Biochemist: The starting design is a 93-residue minibinder against a DNA 3'-5' helicase from Mytilus, possibly just one domain of it.

Target: MDVDQCLRMIEDKYDFKFKEKQEEFIKAIVQLNDTFITLPTGCGKSSIYFYLHEIFETLNEEKSSIVVISPLQALMLDQVQKLEKLSITSVVVGEIQKDKGVGQKISEGQFSIVFSSPEAALTSGMWRKSLTSGVFHDRVKAVVIDEAHCITECRCQVIESGRAGREVENQYLVFIIPVMT

Starting binder: NMTSKEFGEKLGEKLRSKYGDILSEKQIKIIANIIKKQDVSDELIERLINKIKKSPGFMKGTVKALAKENDEEMIAALVAGAVLAVEYSPPNQ

Computed backbone of the complex, before any changes:
């Protein structure tokens, strides 16, 4: 199955349309290129990584997972709520996660998308062990870095606000590092 | 103590050698300090250095993102992402 057919299947399943720029970014990611995404807030940058695990599963015919790194825990919880409405299994780890049983569920491959703080991913401990162990370790196909200080739900209003070029250039940034196999 | 300082200098030298025309000395020092502060293992750092050295395109976009970033929290997020990507990749073989 080629990438275009895969994208049409995802659009049908979730009842939406990828924008041309989103398709360009996805094609670069599946070709294993580090991809830097600079889109106006509300123009669907999170939609690019919400479906990456399923895109990789469809193209490679193997279960796939994604790790998302963000410095803002409250915003990660908002993303989990959005993913829950899509029936995409996801969880946040780190200090905000009080259910210690989550770590084993991650290692067993129960989540398609796992959100982590930088500290939880780097510091020796249960969260880092969970992220790097078991079935989940083998399923991760990309690491997403979500730039927290630019996260807003404003559609393309930030661009049209006419803020000084520096603030416009600090729009929401997502960076995606595909895992080489 | 000497080991920690020597380790940061080794990573800094490799980053400077490969990306010195893109990363400032300040950014290289911030990256090294994050890795030291978070107690990232020597083995993982060596795998990161080898991956950068042997893979011309590996993390090219990540390094460009780091070059534009001065916020230590965002630098830590980018470093965390790079480290995990190395861990999920097969060993160098």
């Amino acid at each position: 199955m080629d990438v275009d057919q895969c994208l049409r299947m995802i659009e049908d399943k979730y009842d939406f349309k990828f924008k041309e720029k989103q398709e360009e970014f996805i094609k670069a990611i599946v070709q294993l290129n580090d991809t830097f995404i600079t889109l106006p807030t509300g123009c669907g940058k999170s939609s690019i990584y919400f479906y990456l695990h399923e895109i990789f599963e469809t193209l490679n015919e193997e279960k796939s997972s994604i790790v998302v790194i963000s410095p803002l825990q409250a915003l990660m919880l908002d993303q989990v709520q959005k993913l829950e409405k899509l029936s995409i299994t996801s969880v946040v780890v780190g200090e905000i996660q009080k259910d210690k049983g989550v770590g084993q569920k991650i290692s067993e491959g129960q989540f398609s998308i796992v959100f982590s703080s930088p500290e939880a991913a780097l510091t020796s401990g249960m969260w880092r062990k969970s992220l790097t162990s078991g079935v989940f370790h083998d399923r991760v196909k990309a690491v997403v870095i979500d730039e927290a200080h630019c996260i807003t739900e404003c559609r393309c209003q930030v661009i049209e606000s006419g803020r000084a070029g520096r603030e416009v250039e600090n729009q929401y940034l997502v960076f995606i590092i595909p895992v080489m196999t | 103590n000497m080991t920690s300082k020597e380790f940061g200098e080794k990573l800094g030298e490799k980053l400077r050698s490969k990306y010195g025309d893109i990363l400032s000395e300040k950014q290289i020092k911030i990256i090294a300090n994050i890795i030291k502060k978070q107690d990232v293992s020597d083995e993982l750092i060596e795998r990161l250095i080898n991956k950068i050295k042997k893979s011309p395109g590996f993390m090219k976009g990540t390094v460009k993102a780091l070059a534009k970033e001065n916020d230590e929290e965002m630098i830590a997020a980018l470093v965390a992402g790079a480290v995990l990507a190395v861990e999920y990749s097969p060993p160098n073989q």

How does it sit?

Structural biologist: All structures and binding effects here are computed, not measured. Binder helix 5 lies across a largely hydrophobic target surface that includes Pro118, Leu122, Val143 and Ile177, while helix 4 reaches the target's Asp34 and Phe175. Each round is compared with the parent sequence, the best design so far.

Biochemist: What does Gly81→Ala do in helix 5?

Structural biologist: It is predicted to be neutral and is not kept. Glycine only grazes the target's Ile69, Val143, Ile145 and Ile177. The added methyl rests on Ile145, apparently adding too little to matter.

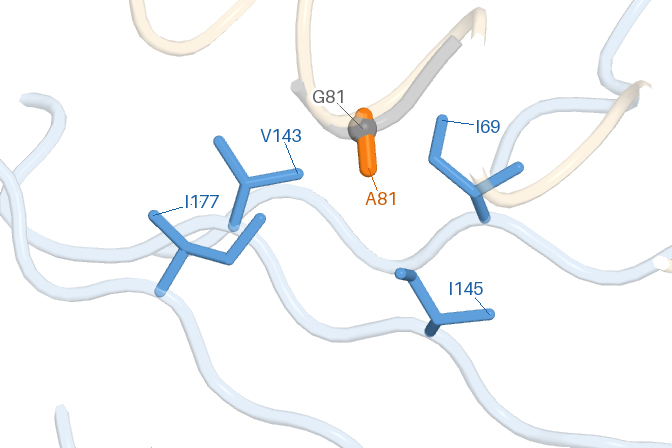
Gly81→Ala near target Ile69, Val143, Ile145 and Ile177, with the old side chain gray, the new one orange and target residues blue. Each close-up shows one of several predicted models, with close polar atoms joined by dashes; the text counts only contacts that most of the models share.

Biochemist: And Ala80→Phe + Pro90→Ala, in helix 5 and the following loop?

Structural biologist: The pair ranks about level, so the parent sequence stays. Phenylalanine keeps target Pro118 but exchanges Leu122 for Ile69 and Ala121. Position 90 trades packing on target Thr181 for a backbone hydrogen bond to His137.

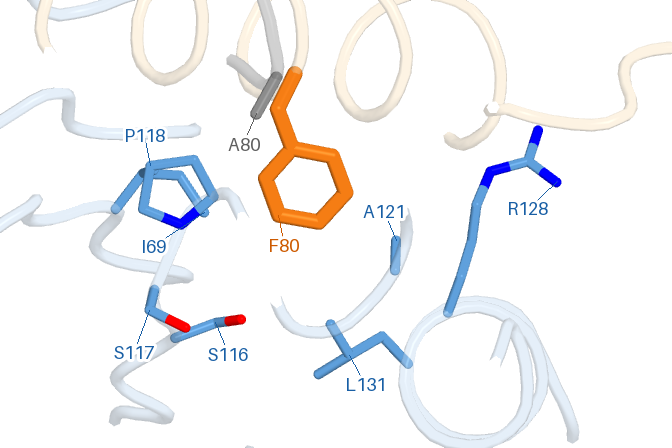
Ala80→Phe beside target Ile69, Pro118 and Ala121.

Biochemist: What about Leu84→Ala + Tyr88→Met in helix 5?

Structural biologist: Computed binding goes down, and both are dropped. Tyrosine contacts the target's Val67, Leu131, His137, Val140, Val143 and Val179, and hydrogen-bonds to the Leu131 backbone. Methionine retains only the packing on Leu131, Val140 and Val179, while position 84 shifts from target Ala121 to Val143. Losing the ring and hydroxyl is a plausible cause, though neither substitution is isolated.

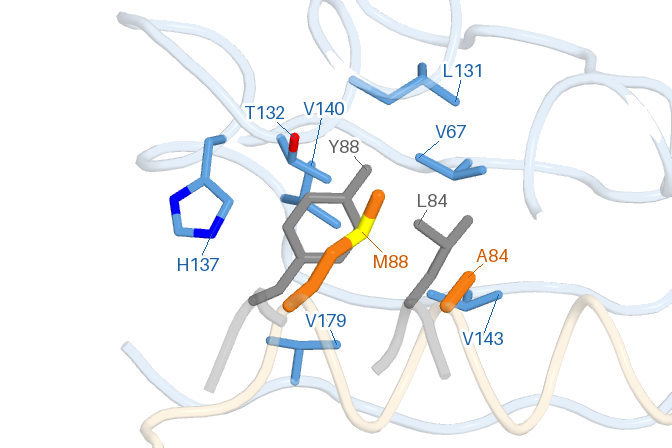
Leu84→Ala + Tyr88→Met among target Val67, Leu131, His137, Val140, Val143 and Val179.

Biochemist: How does Glu87→Trp fare, on the same helix?

Structural biologist: Its rank hardly moves, and glutamate stays. Tryptophan loses the salt bridge to target Arg128 but preserves packing on Thr132 and the backbone hydrogen bond to His137, suggesting that the charge pair is dispensable.

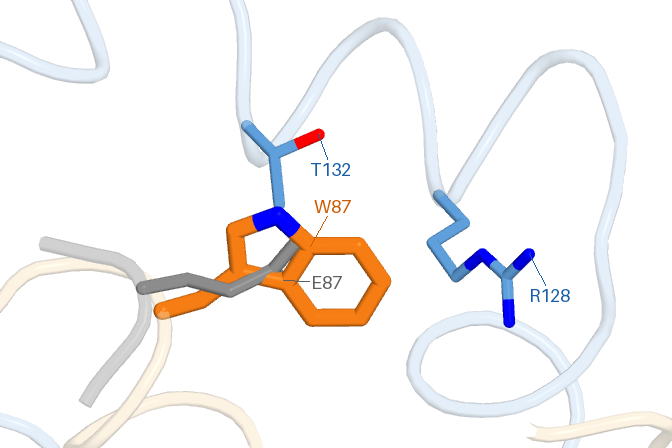
Glu87→Trp next to target Arg128 and Thr132.

Biochemist: And Ala65→Val + Glu69→Phe, in helix 4 and the loop after it?

Structural biologist: Together they are predicted to strengthen binding, and both enter the parent sequence. Where alanine only brushes target Phe36, valine packs against Phe36 and Phe175. Phenylalanine removes a negative charge near target Glu147 and contacts that residue and Leu173. Better hydrophobic coverage and relief of repulsion may both contribute, but their shares cannot be separated.

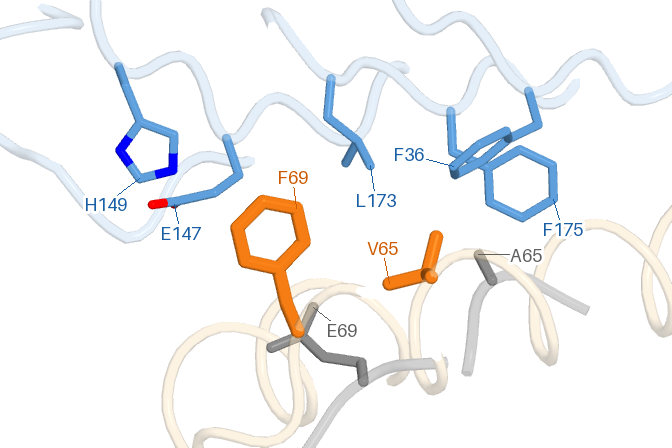
Ala65→Val + Glu69→Phe with target Phe36, Glu147, Leu173 and Phe175.

Biochemist: Back in helix 5, what comes of Ala77→Ser?

Structural biologist: Computed binding is essentially unchanged, so alanine remains. Both small residues sit at the edge of contact with target Ile69, Pro71, Pro118 and Ile145, and the hydroxyl finds no target partner.

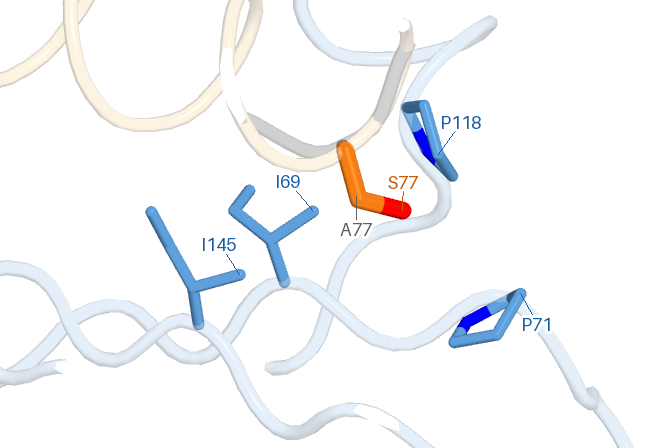
Ala77→Ser facing target Ile69, Pro71, Pro118 and Ile145.

Biochemist: And next door, Ala76→Gly?

Structural biologist: It ranks alongside the parent sequence and is set aside. Removing the methyl loosens the contact with target Pro118, which therefore seems to contribute little.

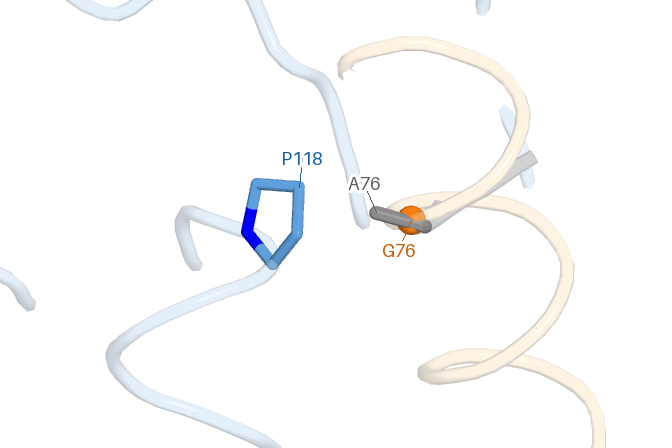
Ala76→Gly beside target Pro118.

Biochemist: What happens with Leu84→Tyr?

Structural biologist: The prediction is neutral, and leucine stays. Tyrosine keeps target Ala121, hydrogen-bonds to its backbone and also reaches Leu131, Thr132 and Val143. Losses elsewhere may offset this: binder Ala80, Val83 and Glu87 let go of target Pro118, Leu122 and Arg128, respectively.

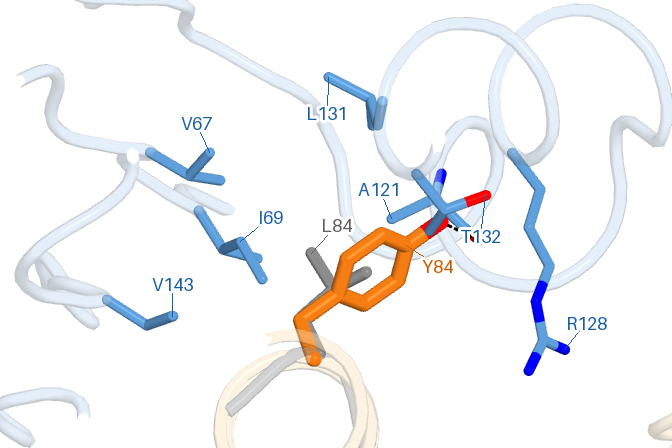
Leu84→Tyr among target Ala121, Leu131, Thr132 and Val143.

Biochemist: How about Ala77→Met?

Structural biologist: It ranks about the same and is not carried forward. The long side chain lies against target Ile69, Ser70, Pro71, Pro118, Ile145 and Glu147, while binder Phe69 loses Glu147. The contacts do not readily explain why so much added packing brings no gain.

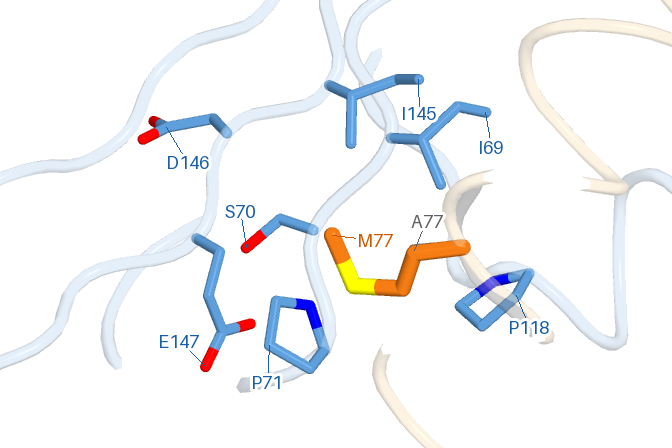
Ala77→Met with target Ile69, Ser70, Pro71, Pro118, Ile145 and Glu147.

Biochemist: And Ala82→Leu, also in helix 5?

Structural biologist: Computed binding holds steady, leaving the parent sequence as it is. Alanine skims target Ile177, whereas leucine reaches Phe36. There seems to be room for the larger residue but little need for it.

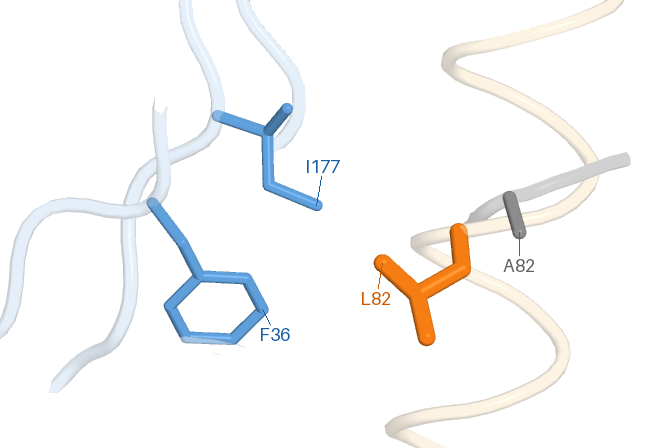
Ala82→Leu near target Phe36 and Ile177.

Biochemist: What does Ala76→Lys do?

Structural biologist: It is predicted to be neutral and is not adopted. Lysine maintains contact with target Pro118 and forms a salt bridge with Glu119. The cost of desolvating the charges and ordering a flexible side chain may cancel the attraction.

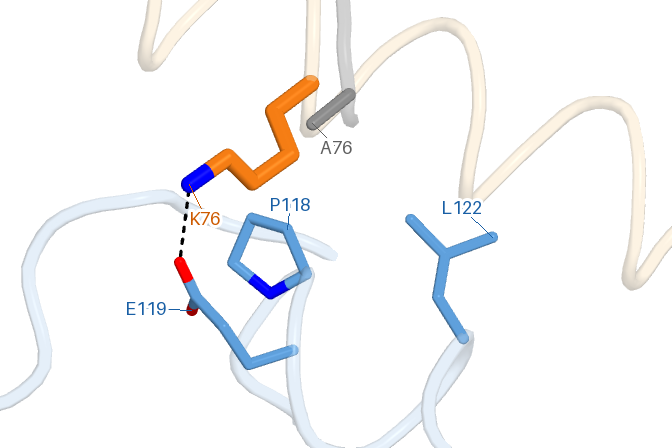
Ala76→Lys beside target Pro118, Glu119 and Leu122.

Biochemist: And Leu78→Ile, on the same helix?

Structural biologist: This variant ranks higher and becomes the parent sequence. Position 78 switches from target Phe175, its partner at this stage, to Phe36. Binder Phe58 and Thr62 also gain Phe36, and binder Phe69 picks up Phe175, although some other contacts lapse, including that of binder Phe58 with target Ile177. Isoleucine branches closer to the backbone, which may let this hydrophobic cluster fit more snugly.

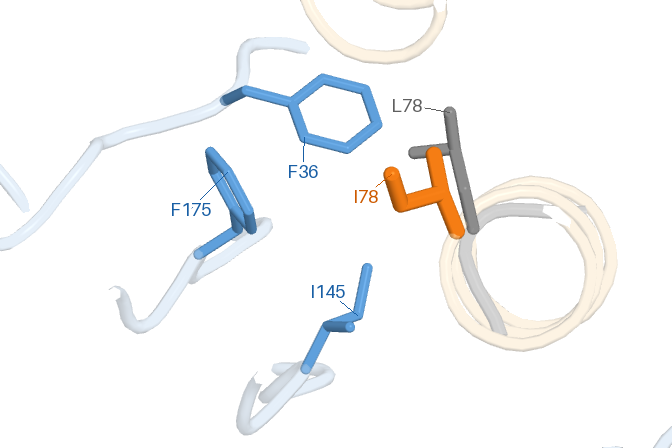
Leu78→Ile with target Phe36, Ile145 and Phe175.

Biochemist: What about Ile78→Phe + Ala85→Ile, both in helix 5?

Structural biologist: That round ranks far lower, and neither is kept. Phenylalanine leaves target Phe36 for Ile145 and Phe175, and binder Phe69 loses Phe175. Position 85 retains target Ile177 and adds Val143 and Val179. The extra bulk may disturb how the helix sits, but either substitution, or both, could be responsible.

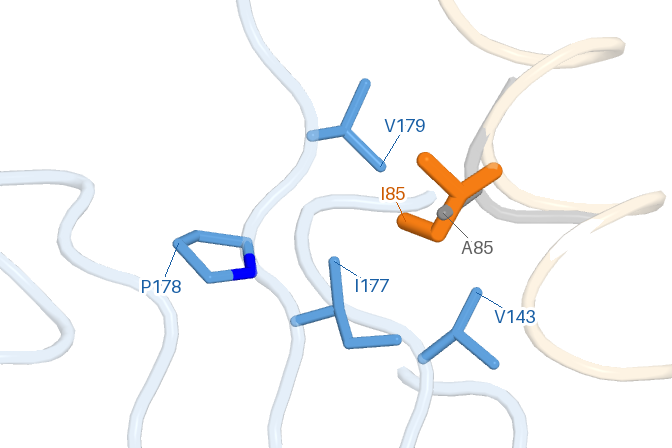
Ala85→Ile near target Val143, Ile177 and Val179.

Biochemist: How does Val40→Phe, in a binder loop, come out?

Structural biologist: Computed binding goes up, and it joins the parent sequence. Valine has no consistent target contact, whereas phenylalanine lies against target Leu122 and Arg128. An aromatic ring can suit both leucine and arginine, so it probably extends the interface usefully. Binder Lys68 also gains target Phe175.

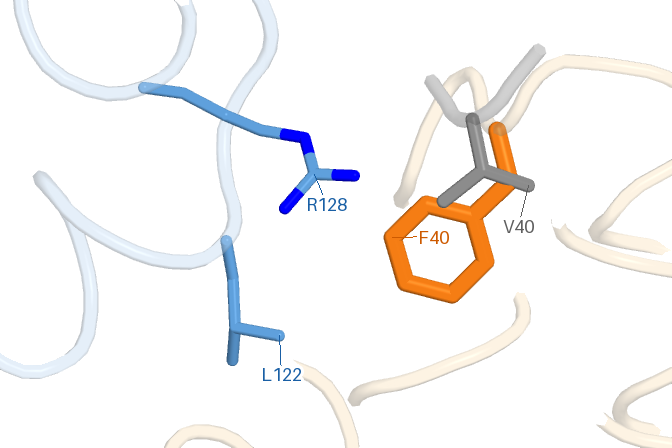
Val40→Phe beside target Leu122 and Arg128.

Biochemist: And Pro90→Gln, near the binder's C-terminus?

Structural biologist: The ranking is much the same, so proline stays. Glutamine gives up target Thr181 and only brushes Met180, suggesting that this peripheral contact matters little.

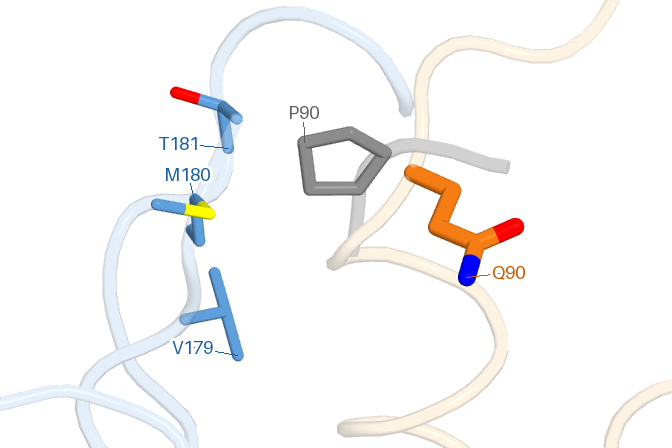
Pro90→Gln near target Val179, Met180 and Thr181.

Biochemist: What does Phe40→Gln do?

Structural biologist: It is predicted to weaken binding, and phenylalanine is retained. Glutamine hydrogen-bonds to target Arg128 and the Leu122 backbone and still rests on Arg128, but the packing on Leu122 goes. Binder Lys68 and Ala76 also lose target Phe175 and Pro118, respectively. Hydrogen bonds, which must compete with water, apparently cannot replace the ring here.

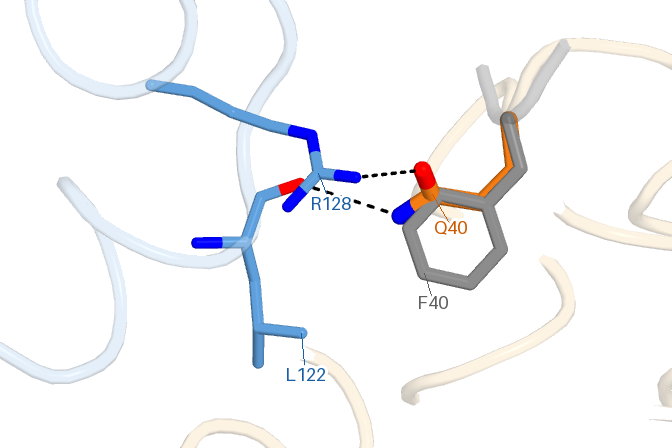
Phe40→Gln beside target Leu122 and Arg128.

Biochemist: Which design is best overall?

Structural biologist: The one carrying Val40→Phe + Ala65→Val + Glu69→Phe + Leu78→Ile. It ranks far higher than the start, and its interface is predicted with confidence.

Its sequence: NMTSKEFGEKLGEKLRSKYGDILSEKQIKIIANIIKKQDFSDELIERLINKIKKSPGFMKGTVKVLAKFNDEEMIAAIVAGAVLAVEYSPPNQ

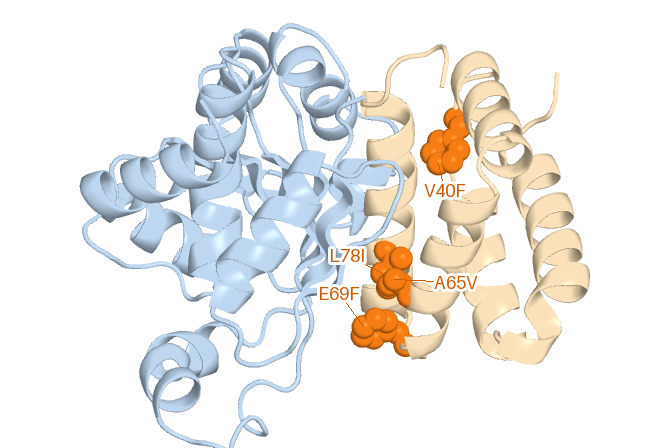
The final complex, with the target pale blue, the binder pale orange and side chains that differ from the start as orange spheres.

Biochemist: So what does this target want from a binder?

Structural biologist: The predictions favor well-fitted hydrophobic contacts along helix 5 and on its flanks. They favor an aromatic ring at binder position 40, against target Leu122 and Arg128, and isoleucine at 78, against target Phe36. Binder Val65 and Phe69, supported as a pair, supply nonpolar side chains around target Phe36, Phe175 and Glu147. Binder Tyr88, with its broad packing and hydrogen bond to the target's Leu131 backbone, is best kept together with a large residue at 84.

They argue against glutamine at 40, shrinking 84 and 88 together, and especially enlarging 78 and 85 together; an acid at 69 is probably best avoided too. Binder positions 76, 77, 80, 81, 82, 87 and 90 tolerate the substitutions tried, but extra packing or a new salt bridge there brings no predicted gain.